Engineer: The target is an SH3 domain-containing protein from Streptomyces: MGMRQMKRKAGAVLVATALLTGVSGFAAASSAQAAEAATCWGTNVTNNSSLETTMKGTYNLKVGVGTVCGNVRSVSTGSTFYVWCGAINPDSGVLWFLGRVKGDPTSKIGYMSSDNLNYVSGTWSYC

The starting binder is a nanobody: DVQLVESGGGLVQPGGSLRLSCAASESISPINVIAWYRQGPGEQRELVAVISDQGETRYADSVKGRFTISRDNAKNMVYLLMSNLRPEDTAVYYCNRNGKKPWGQGTQVTVSS

Folding the sequences together gives this model.
Amino acid sequence: MGMRQMKRKAGAVLVATALLTGVSGFAAASSAQAAEAATCWGTNVTNNSSLETTMKGTYNLKVGVGTVCGNVRSVSTGSTFYVWCGAINPDSGVLWFLGRVKGDPTSKIGYMSSDNLNYVSGTWSYC
Amino acid sequence: DVQLVESGGGLVQPGGSLRLSCAASESISPINVIAWYRQGPGEQRELVAVISDQGETRYADSVKGRFTISRDNAKNMVYLLMSNLRPEDTAVYYCNRNGKKPWGQGTQVTVSS
Repeated sequence: MGMRQMKRKAGAVLVATALLTGVSGFAAASSAQAAEAATCWGTNVTNNSSLETTMKGTYNLKVGVGTVCGNVRSVSTGSTFYVWCGAINPDSGVLWFLGRVKGDPTSKIGYMSSDNLNYVSGTWSYC
Repeated sequence: DVQLVESGGGLVQPGGSLRLSCAASESISPINVIAWYRQGPGEQRELVAVISDQGETRYADSVKGRFTISRDNAKNMVYLLMSNLRPEDTAVYYCNRNGKKPWGQGTQVTVSS
């Protein structure tokens, strides 16, 4: 019989709690449960960046900020990814970008981990 | 790859101030963030503050208004200025690129009377 240790994490979620302007509306109640379960985080949709990147390998474009999120589509190595804005996953601390793939006839936007990208040019700002 | 080394920790009284330093071995990619994390005794590591290559900052609610993250790109340095320190700020503080392993040794901050 072990006592469950309380985690001090709800107040440390910068993306979930500090994103009042131009950011997703993560509820404070969701922070009470986020550390115990993988959460697919969202953001507001904004295009405030000029960042251009390319894919380091073949990875899925995601519907939200996190590997646990559903997939939009697979994106091949070398594809250009145009970044609209960036967000920190509050569970992992990993930087993700919302954007679109150059030449995709569907023009779908989605999220890509910055770890999957090579820098080409431009700058980015938070969502 | 880039190495990040934390320094500047120590013992400070409640209400005091301390500046932590994070030295990078080389320039950080424009698509990386540098962040300060902390881990208290028996706790999980938590994000404290983040700064982008363009200087945009974000803070945990528990430190907002008291802590300031900044950077000096010419020196490859990132700083955490901690003001109005409280006992609950006691932790090992880490700086890290994009939340990626491996983590450095960290620097201990102890806030005690």

Analyst: All structures and binding outcomes here are computed predictions, with no measurements behind them.

Engineer: With each chain numbered sequentially, what does P30Y in the binder's CDR1 do?

Analyst: It ranks far worse than the start. Binder P30 rests against target Y119, and its backbone hydrogen-bonds to target W124. With tyrosine, the nanobody cannot be placed reliably. A large aromatic ring may not fit where the compact proline sits, and the loop also loses proline's restraint.

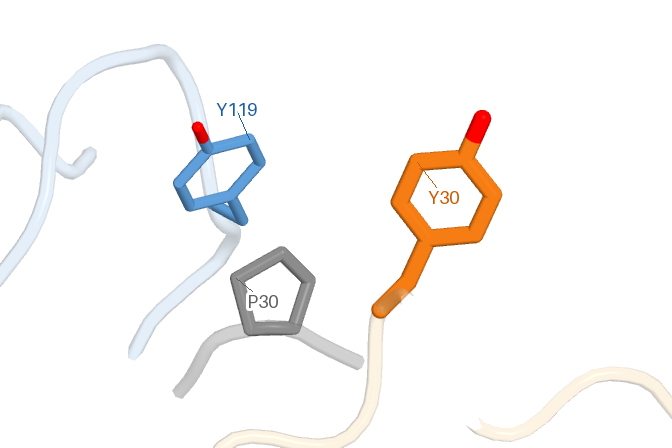
P30Y is laid onto the earlier design's pose beside target Y119, with the old side chain gray, the new one orange and the target blue. In every panel, a dashed line is a polar contact in that particular model; the text follows the consensus of the predictions, so the two can differ.

Engineer: What about I31F, next along that loop?

Analyst: Computed binding drops sharply. Binder I31 nestles among target L51, F97, L117 and Y119, a hydrophobic patch. Phenylalanine is hydrophobic too, yet the variant has no dependable binding arrangement, suggesting that a broad, flat ring cannot replace the smaller branched side chain.

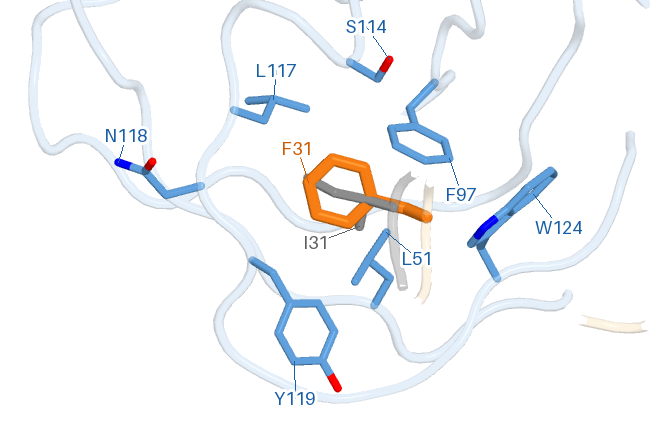
I31F is shown with target L51, F97, L117 and Y119.

Engineer: How does G99R in CDR3 fare?

Analyst: It ranks about level with the start, so glycine stays. Binder G99 only grazes target S92 and G93, whereas arginine lies against S92 and the pose shifts. The binder gains hydrogen bonds from its I31 backbone to target S114 and from Y37 to the target S92 backbone, while its L47 meets target G93. However, binder V33 leaves target W124, binder Q54 leaves target T123, and binder E56 loses its hydrogen bond to target S125. These changes may roughly cancel.

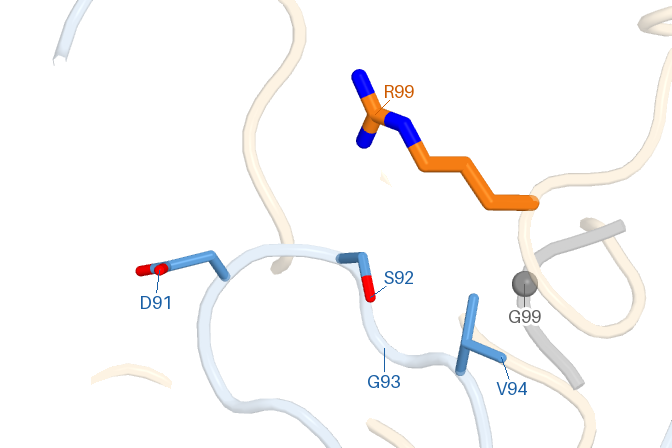
G99R appears beside target D91, S92, G93 and V94.

Engineer: And P30D, back in CDR1?

Analyst: The calculation strongly disfavors it. No trustworthy pose emerges to replace proline's contacts with target Y119 and W124. Aspartate is small, so bulk alone cannot explain this position's sensitivity. A charge is probably a poor partner for the tyrosine ring, and proline's rigidity is again missing.

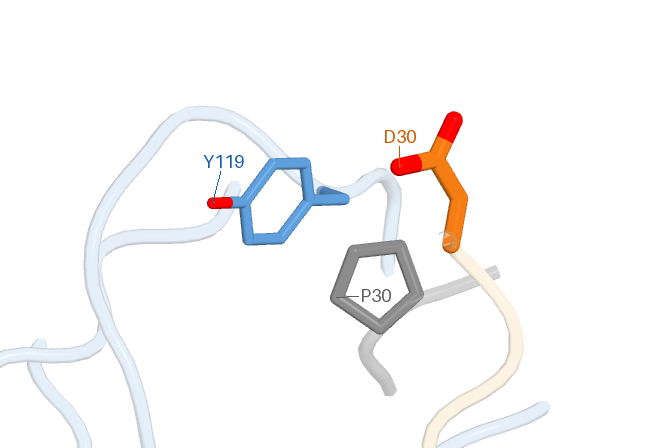
P30D is laid onto the earlier design's pose next to target Y119.

Engineer: What happens with aspartate in CDR3, as G99D?

Analyst: Computed binding is essentially unchanged, and the start remains the current lead. Like arginine, aspartate makes fuller contact with target S92 in a shifted pose. Binder Y37 hydrogen-bonds to that serine's backbone and binder L47 reaches target P90, but binder Q54 and E56 let go of target T123 and S125, respectively. Opposite charges give similar results, so charge seems to matter little here.

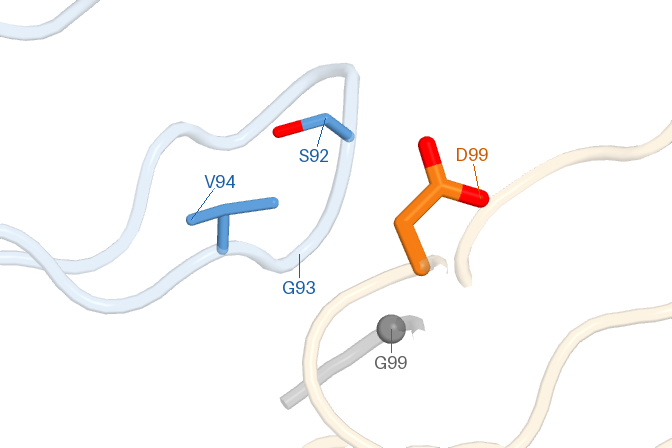
G99D is drawn with target S92, G93 and V94.

Engineer: How does R58L in CDR2 compare?

Analyst: It ranks better and becomes the current lead. Binder R58 lies against target Y126, and leucine keeps that contact while adding target R4. A nonpolar side chain plausibly suits the aromatic ring, and removing a positive charge may make the target's arginine easier to approach.

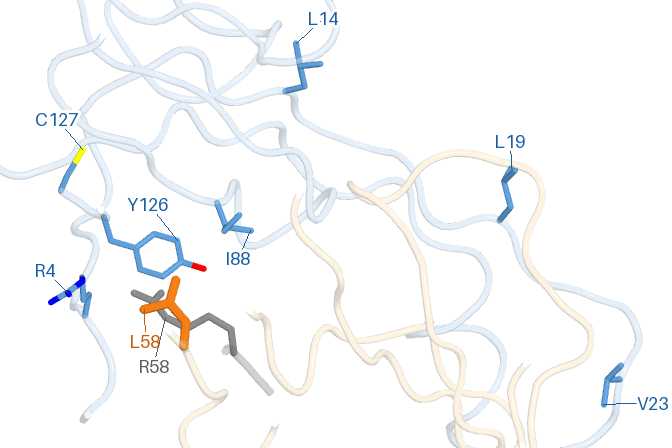
R58L is shown among target residues including R4, I88 and Y126.

Engineer: With L58 in place, what does S52Y do in the same loop?

Analyst: This variant is expected to be a much weaker binder. Binder S52 sits against target W124, and with tyrosine the prediction settles on no convincing complex. The likely reason is that the space beside the tryptophan holds a serine but is too tight for another ring.

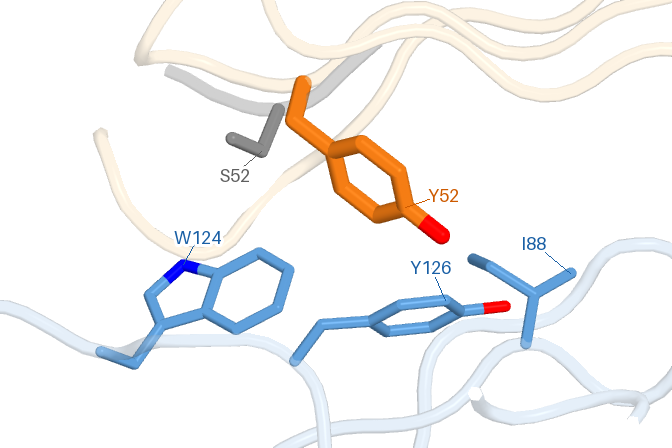
S52Y appears with target I88, W124 and Y126.

Engineer: And N98Y in CDR3?

Analyst: That is a large predicted loss. Binder N98 hydrogen-bonds to target S114, in a helix, while the variant's placement is too uncertain to read contacts from. Tyrosine can hydrogen-bond too, but its hydroxyl lies much farther from the backbone and probably cannot stand in for the short amide.

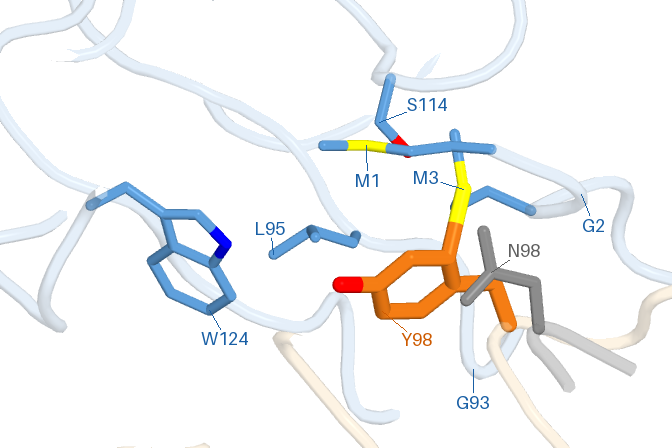
N98Y is drawn with target G93, L95, S114 and W124.

Engineer: What does P30I give in CDR1?

Analyst: It ranks worse than the current lead. Isoleucine preserves the contact with target Y119 and the backbone hydrogen bond to target W124, and even adds target T123, so the contacts do not explain the loss. Since tyrosine and aspartate are also disfavored, proline's hold on the loop shape may be what counts.

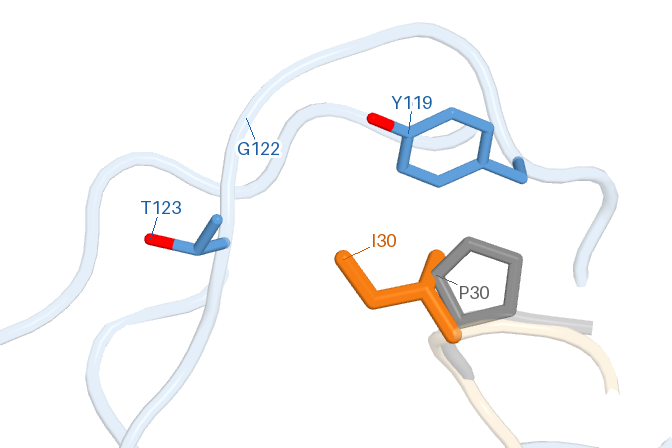
P30I is shown beside target Y119, G122 and T123.

Engineer: How about its neighbor, with S29T?

Analyst: Computed binding goes down. Neither serine nor threonine at this binder position touches the target consistently, so the contacts offer no explanation. Threonine's branching might alter the loop just ahead of binder P30 and I31.

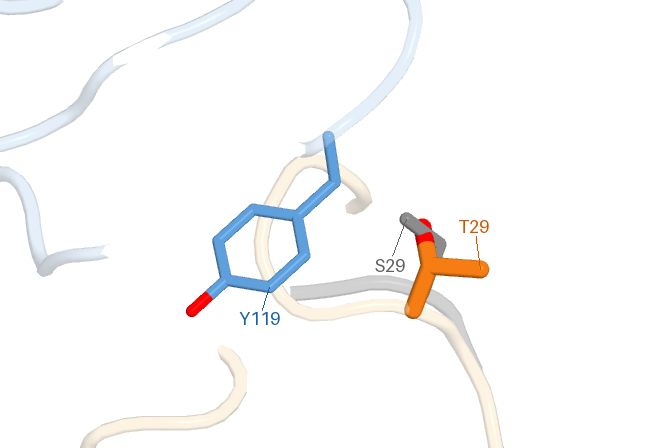
S29T appears with target Y119.

Engineer: What comes of V50I in CDR2?

Analyst: It is disfavored, and valine stays. Both side chains meet target I88, on a strand, but in the variant binder E56 loses its hydrogen bond and close contact with target S125. The extra carbon may nudge CDR2 out of position without finding a new partner.

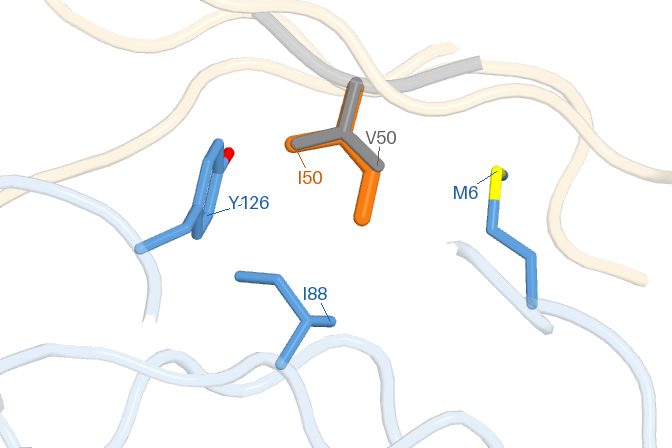
V50I is drawn with target M6, I88 and Y126.

Engineer: And Q54L, farther along CDR2?

Analyst: The prediction is for a weaker binder. Leucine touches target T123 as glutamine does, and binder N98 gains a hydrogen bond to target D115, but binder E56 again parts from target S125. That loss may outweigh the gain, or a polar side chain may simply suit this target loop better.

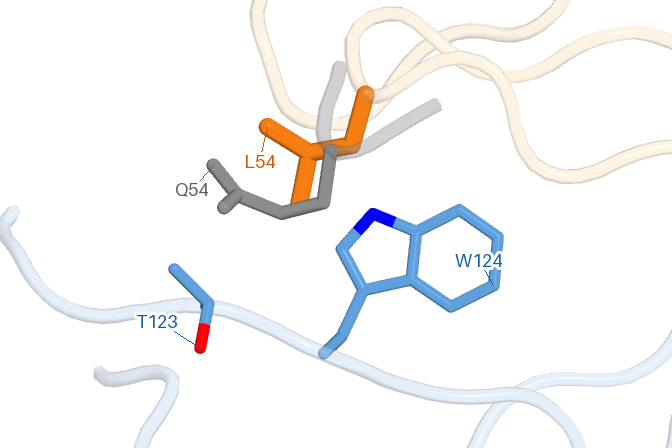
Q54L is shown next to target T123 and W124.

Engineer: What does the adjacent substitution D53N do?

Analyst: Computed binding goes up, so the current lead is now D53N/R58L. Neither residue at binder position 53 has a lasting contact with the target. Elsewhere, binder V33 loses target L95 and binder K64 loses target G2, so the contacts do not account for the gain. Exchanging a charge for a similarly sized amide might help the loop's conformation or electrostatics.

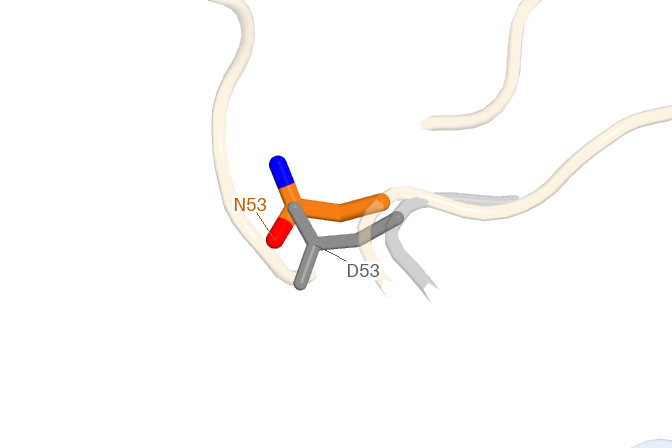
D53N is shown with no target residue near enough to draw.

Engineer: On that background, how does I31Y in CDR1 fare?

Analyst: It ranks far worse. Isoleucine's fit against target L51, F97, L117 and Y119 gives way to a complex that cannot be modelled with confidence. As with phenylalanine, the ring is probably the wrong size and shape, and tyrosine also brings a hydroxyl to a largely nonpolar patch.

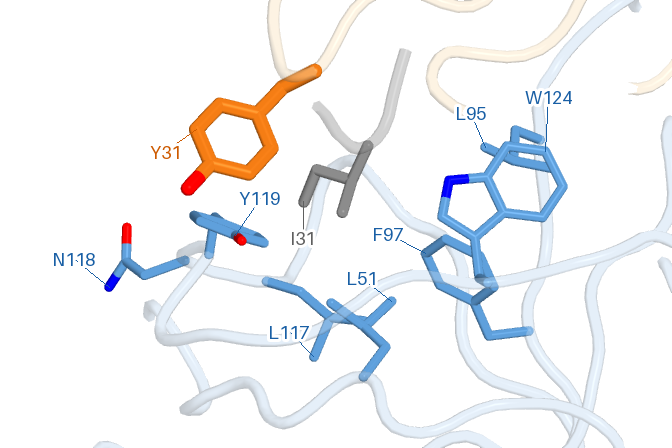
I31Y is laid onto the earlier design's pose among target L51, F97, L117 and Y119.

Engineer: What if G99R in CDR3 is made on the current lead?

Analyst: Here it is a predicted loss, and it is not kept. In this lead, binder G99 forms a backbone-to-backbone hydrogen bond with target G93, which arginine trades for contact with target S92. As the pose shifts, the binder's I31 backbone bonds to target S114 and its Y37 to the target S92 backbone. Binder V33 swaps target I88 and W124 for L95, and binder Q54 leaves target T123. The same substitution is neutral on the starting design, perhaps because glycine there has no such hydrogen bond to give up.

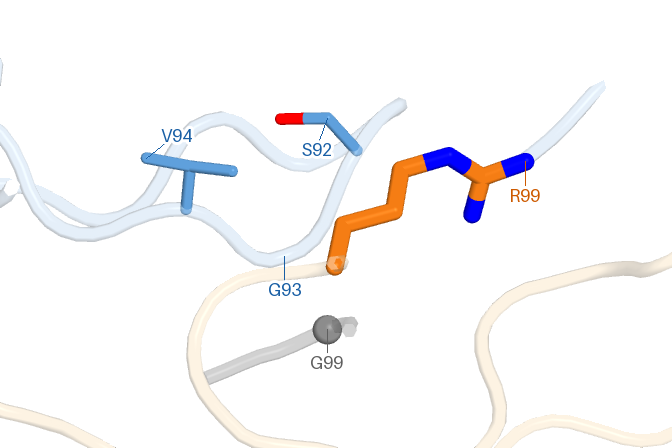
G99R is drawn beside target S92, G93 and V94.

Engineer: What about T57A in CDR2?

Analyst: The calculation favors it, and it joins the current lead. Binder T57 only brushes target Y126, and alanine makes similarly faint contact with target M1 and Y126. So small a difference does not explain the result, though a smaller side chain might let the neighboring binder residues settle more comfortably.

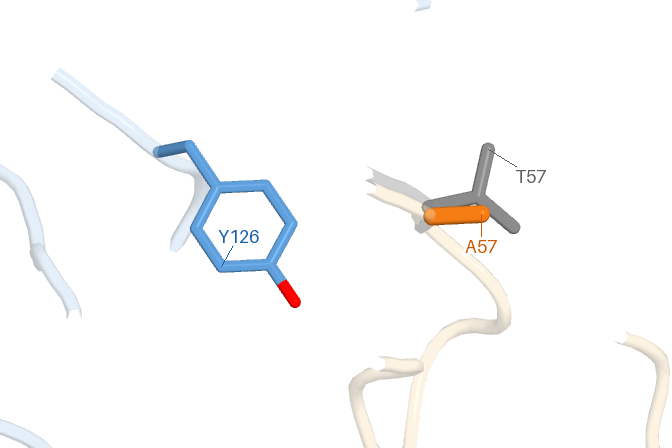
T57A appears next to target Y126.

Engineer: And E56S, right beside it?

Analyst: Computed binding falls, so glutamate stays. Binder E56 lies along target S125 and Y126, hydrogen-bonding to S125 and to the Y126 backbone. Serine still touches Y126 and bonds to it through its own backbone, but the other interactions disappear, as does the bond from the binder's S52 backbone to target Y126. Serine is probably too short to span the same gap.

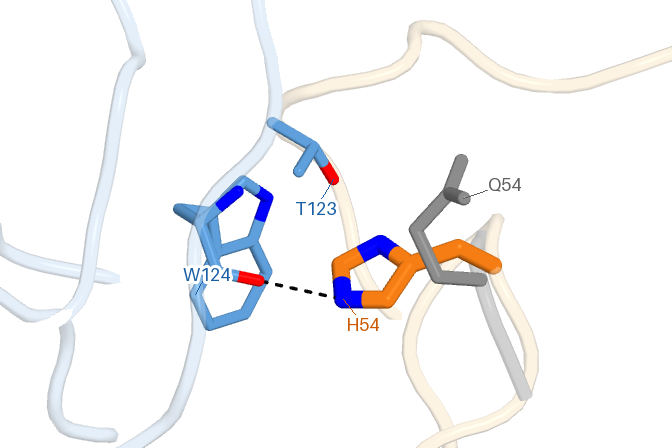
Q54H, a separate CDR2 variant, is shown with target T123 and W124, with the old binder laid onto the new pose.

Engineer: How does that separate variant, Q54H, fare? It precedes E56S in the series and is made on the same lead.

Analyst: It ranks about the same, and glutamine is retained. Binder Q54 touches target T123, whereas histidine lies against target W124 and hydrogen-bonds to its backbone. One interaction seems to compensate for the other. Together with the predicted loss for leucine, this suggests that position 54 accepts different polar side chains, while position 56 is sensitive to shortening.

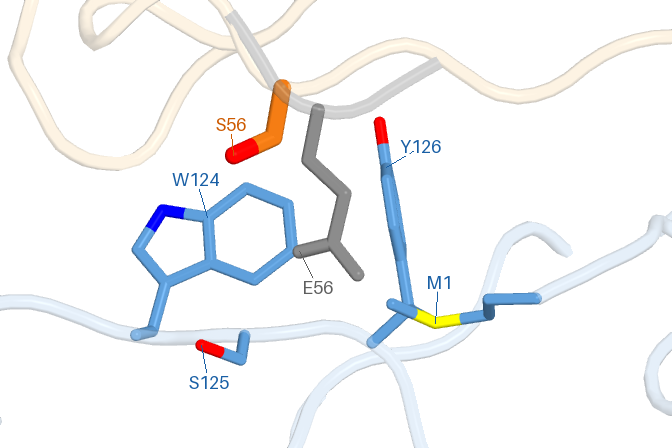
E56S is shown with target M1, W124, S125 and Y126.

Engineer: Which design ranks best overall?

Analyst: D53N/T57A/R58L ranks far better than the start and has a confidently predicted interface. Its sequence is: DVQLVESGGGLVQPGGSLRLSCAASESISPINVIAWYRQGPGEQRELVAVISNQGEALYADSVKGRFTISRDNAKNMVYLLMSNLRPEDTAVYYCNRNGKKPWGQGTQVTVSS

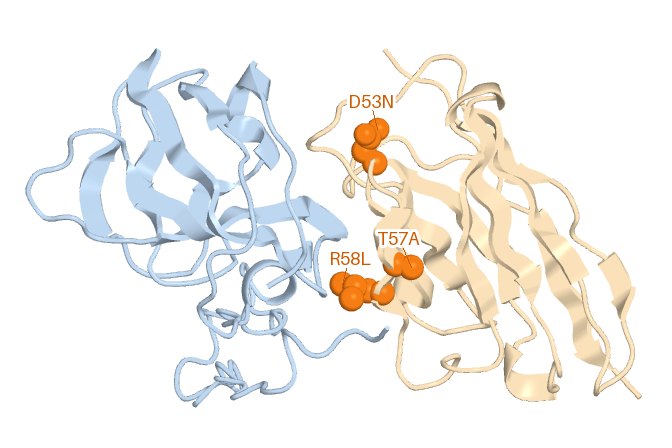
The whole final complex is shown with the target pale blue, the binder pale orange and the side chains changed by D53N/T57A/R58L as orange spheres.

Engineer: What does this target want from a binder?

Analyst: The predictions favor compact nonpolar side chains on the target's strands. Binder P30 meets target Y119, binder I31 fits the patch of target L51, F97, L117 and Y119, and binder V33 and V50 cover target I88.

Along the target loop from T123 to Y126, they favor a small binder residue at 52, a polar one at 54, glutamate's reach at 56 and leucine at 58, which in the final model touches target M3 and Y126. Asparagine at 53 and alanine at 57 are also preferred, despite little direct contact. In CDR3, binder N98 hydrogen-bonds to target S114 and the L95 backbone, and binder K100 forms a salt bridge with target D115, although no variant tests that lysine.

The calculation most strongly disfavors aromatic rings at binder positions 30, 31, 52 and 98, and aspartate at 30. It also advises against isoleucine at 30 or 50, threonine at 29, leucine at 54 and serine at 56, and finds no benefit in replacing G99 with a charged residue.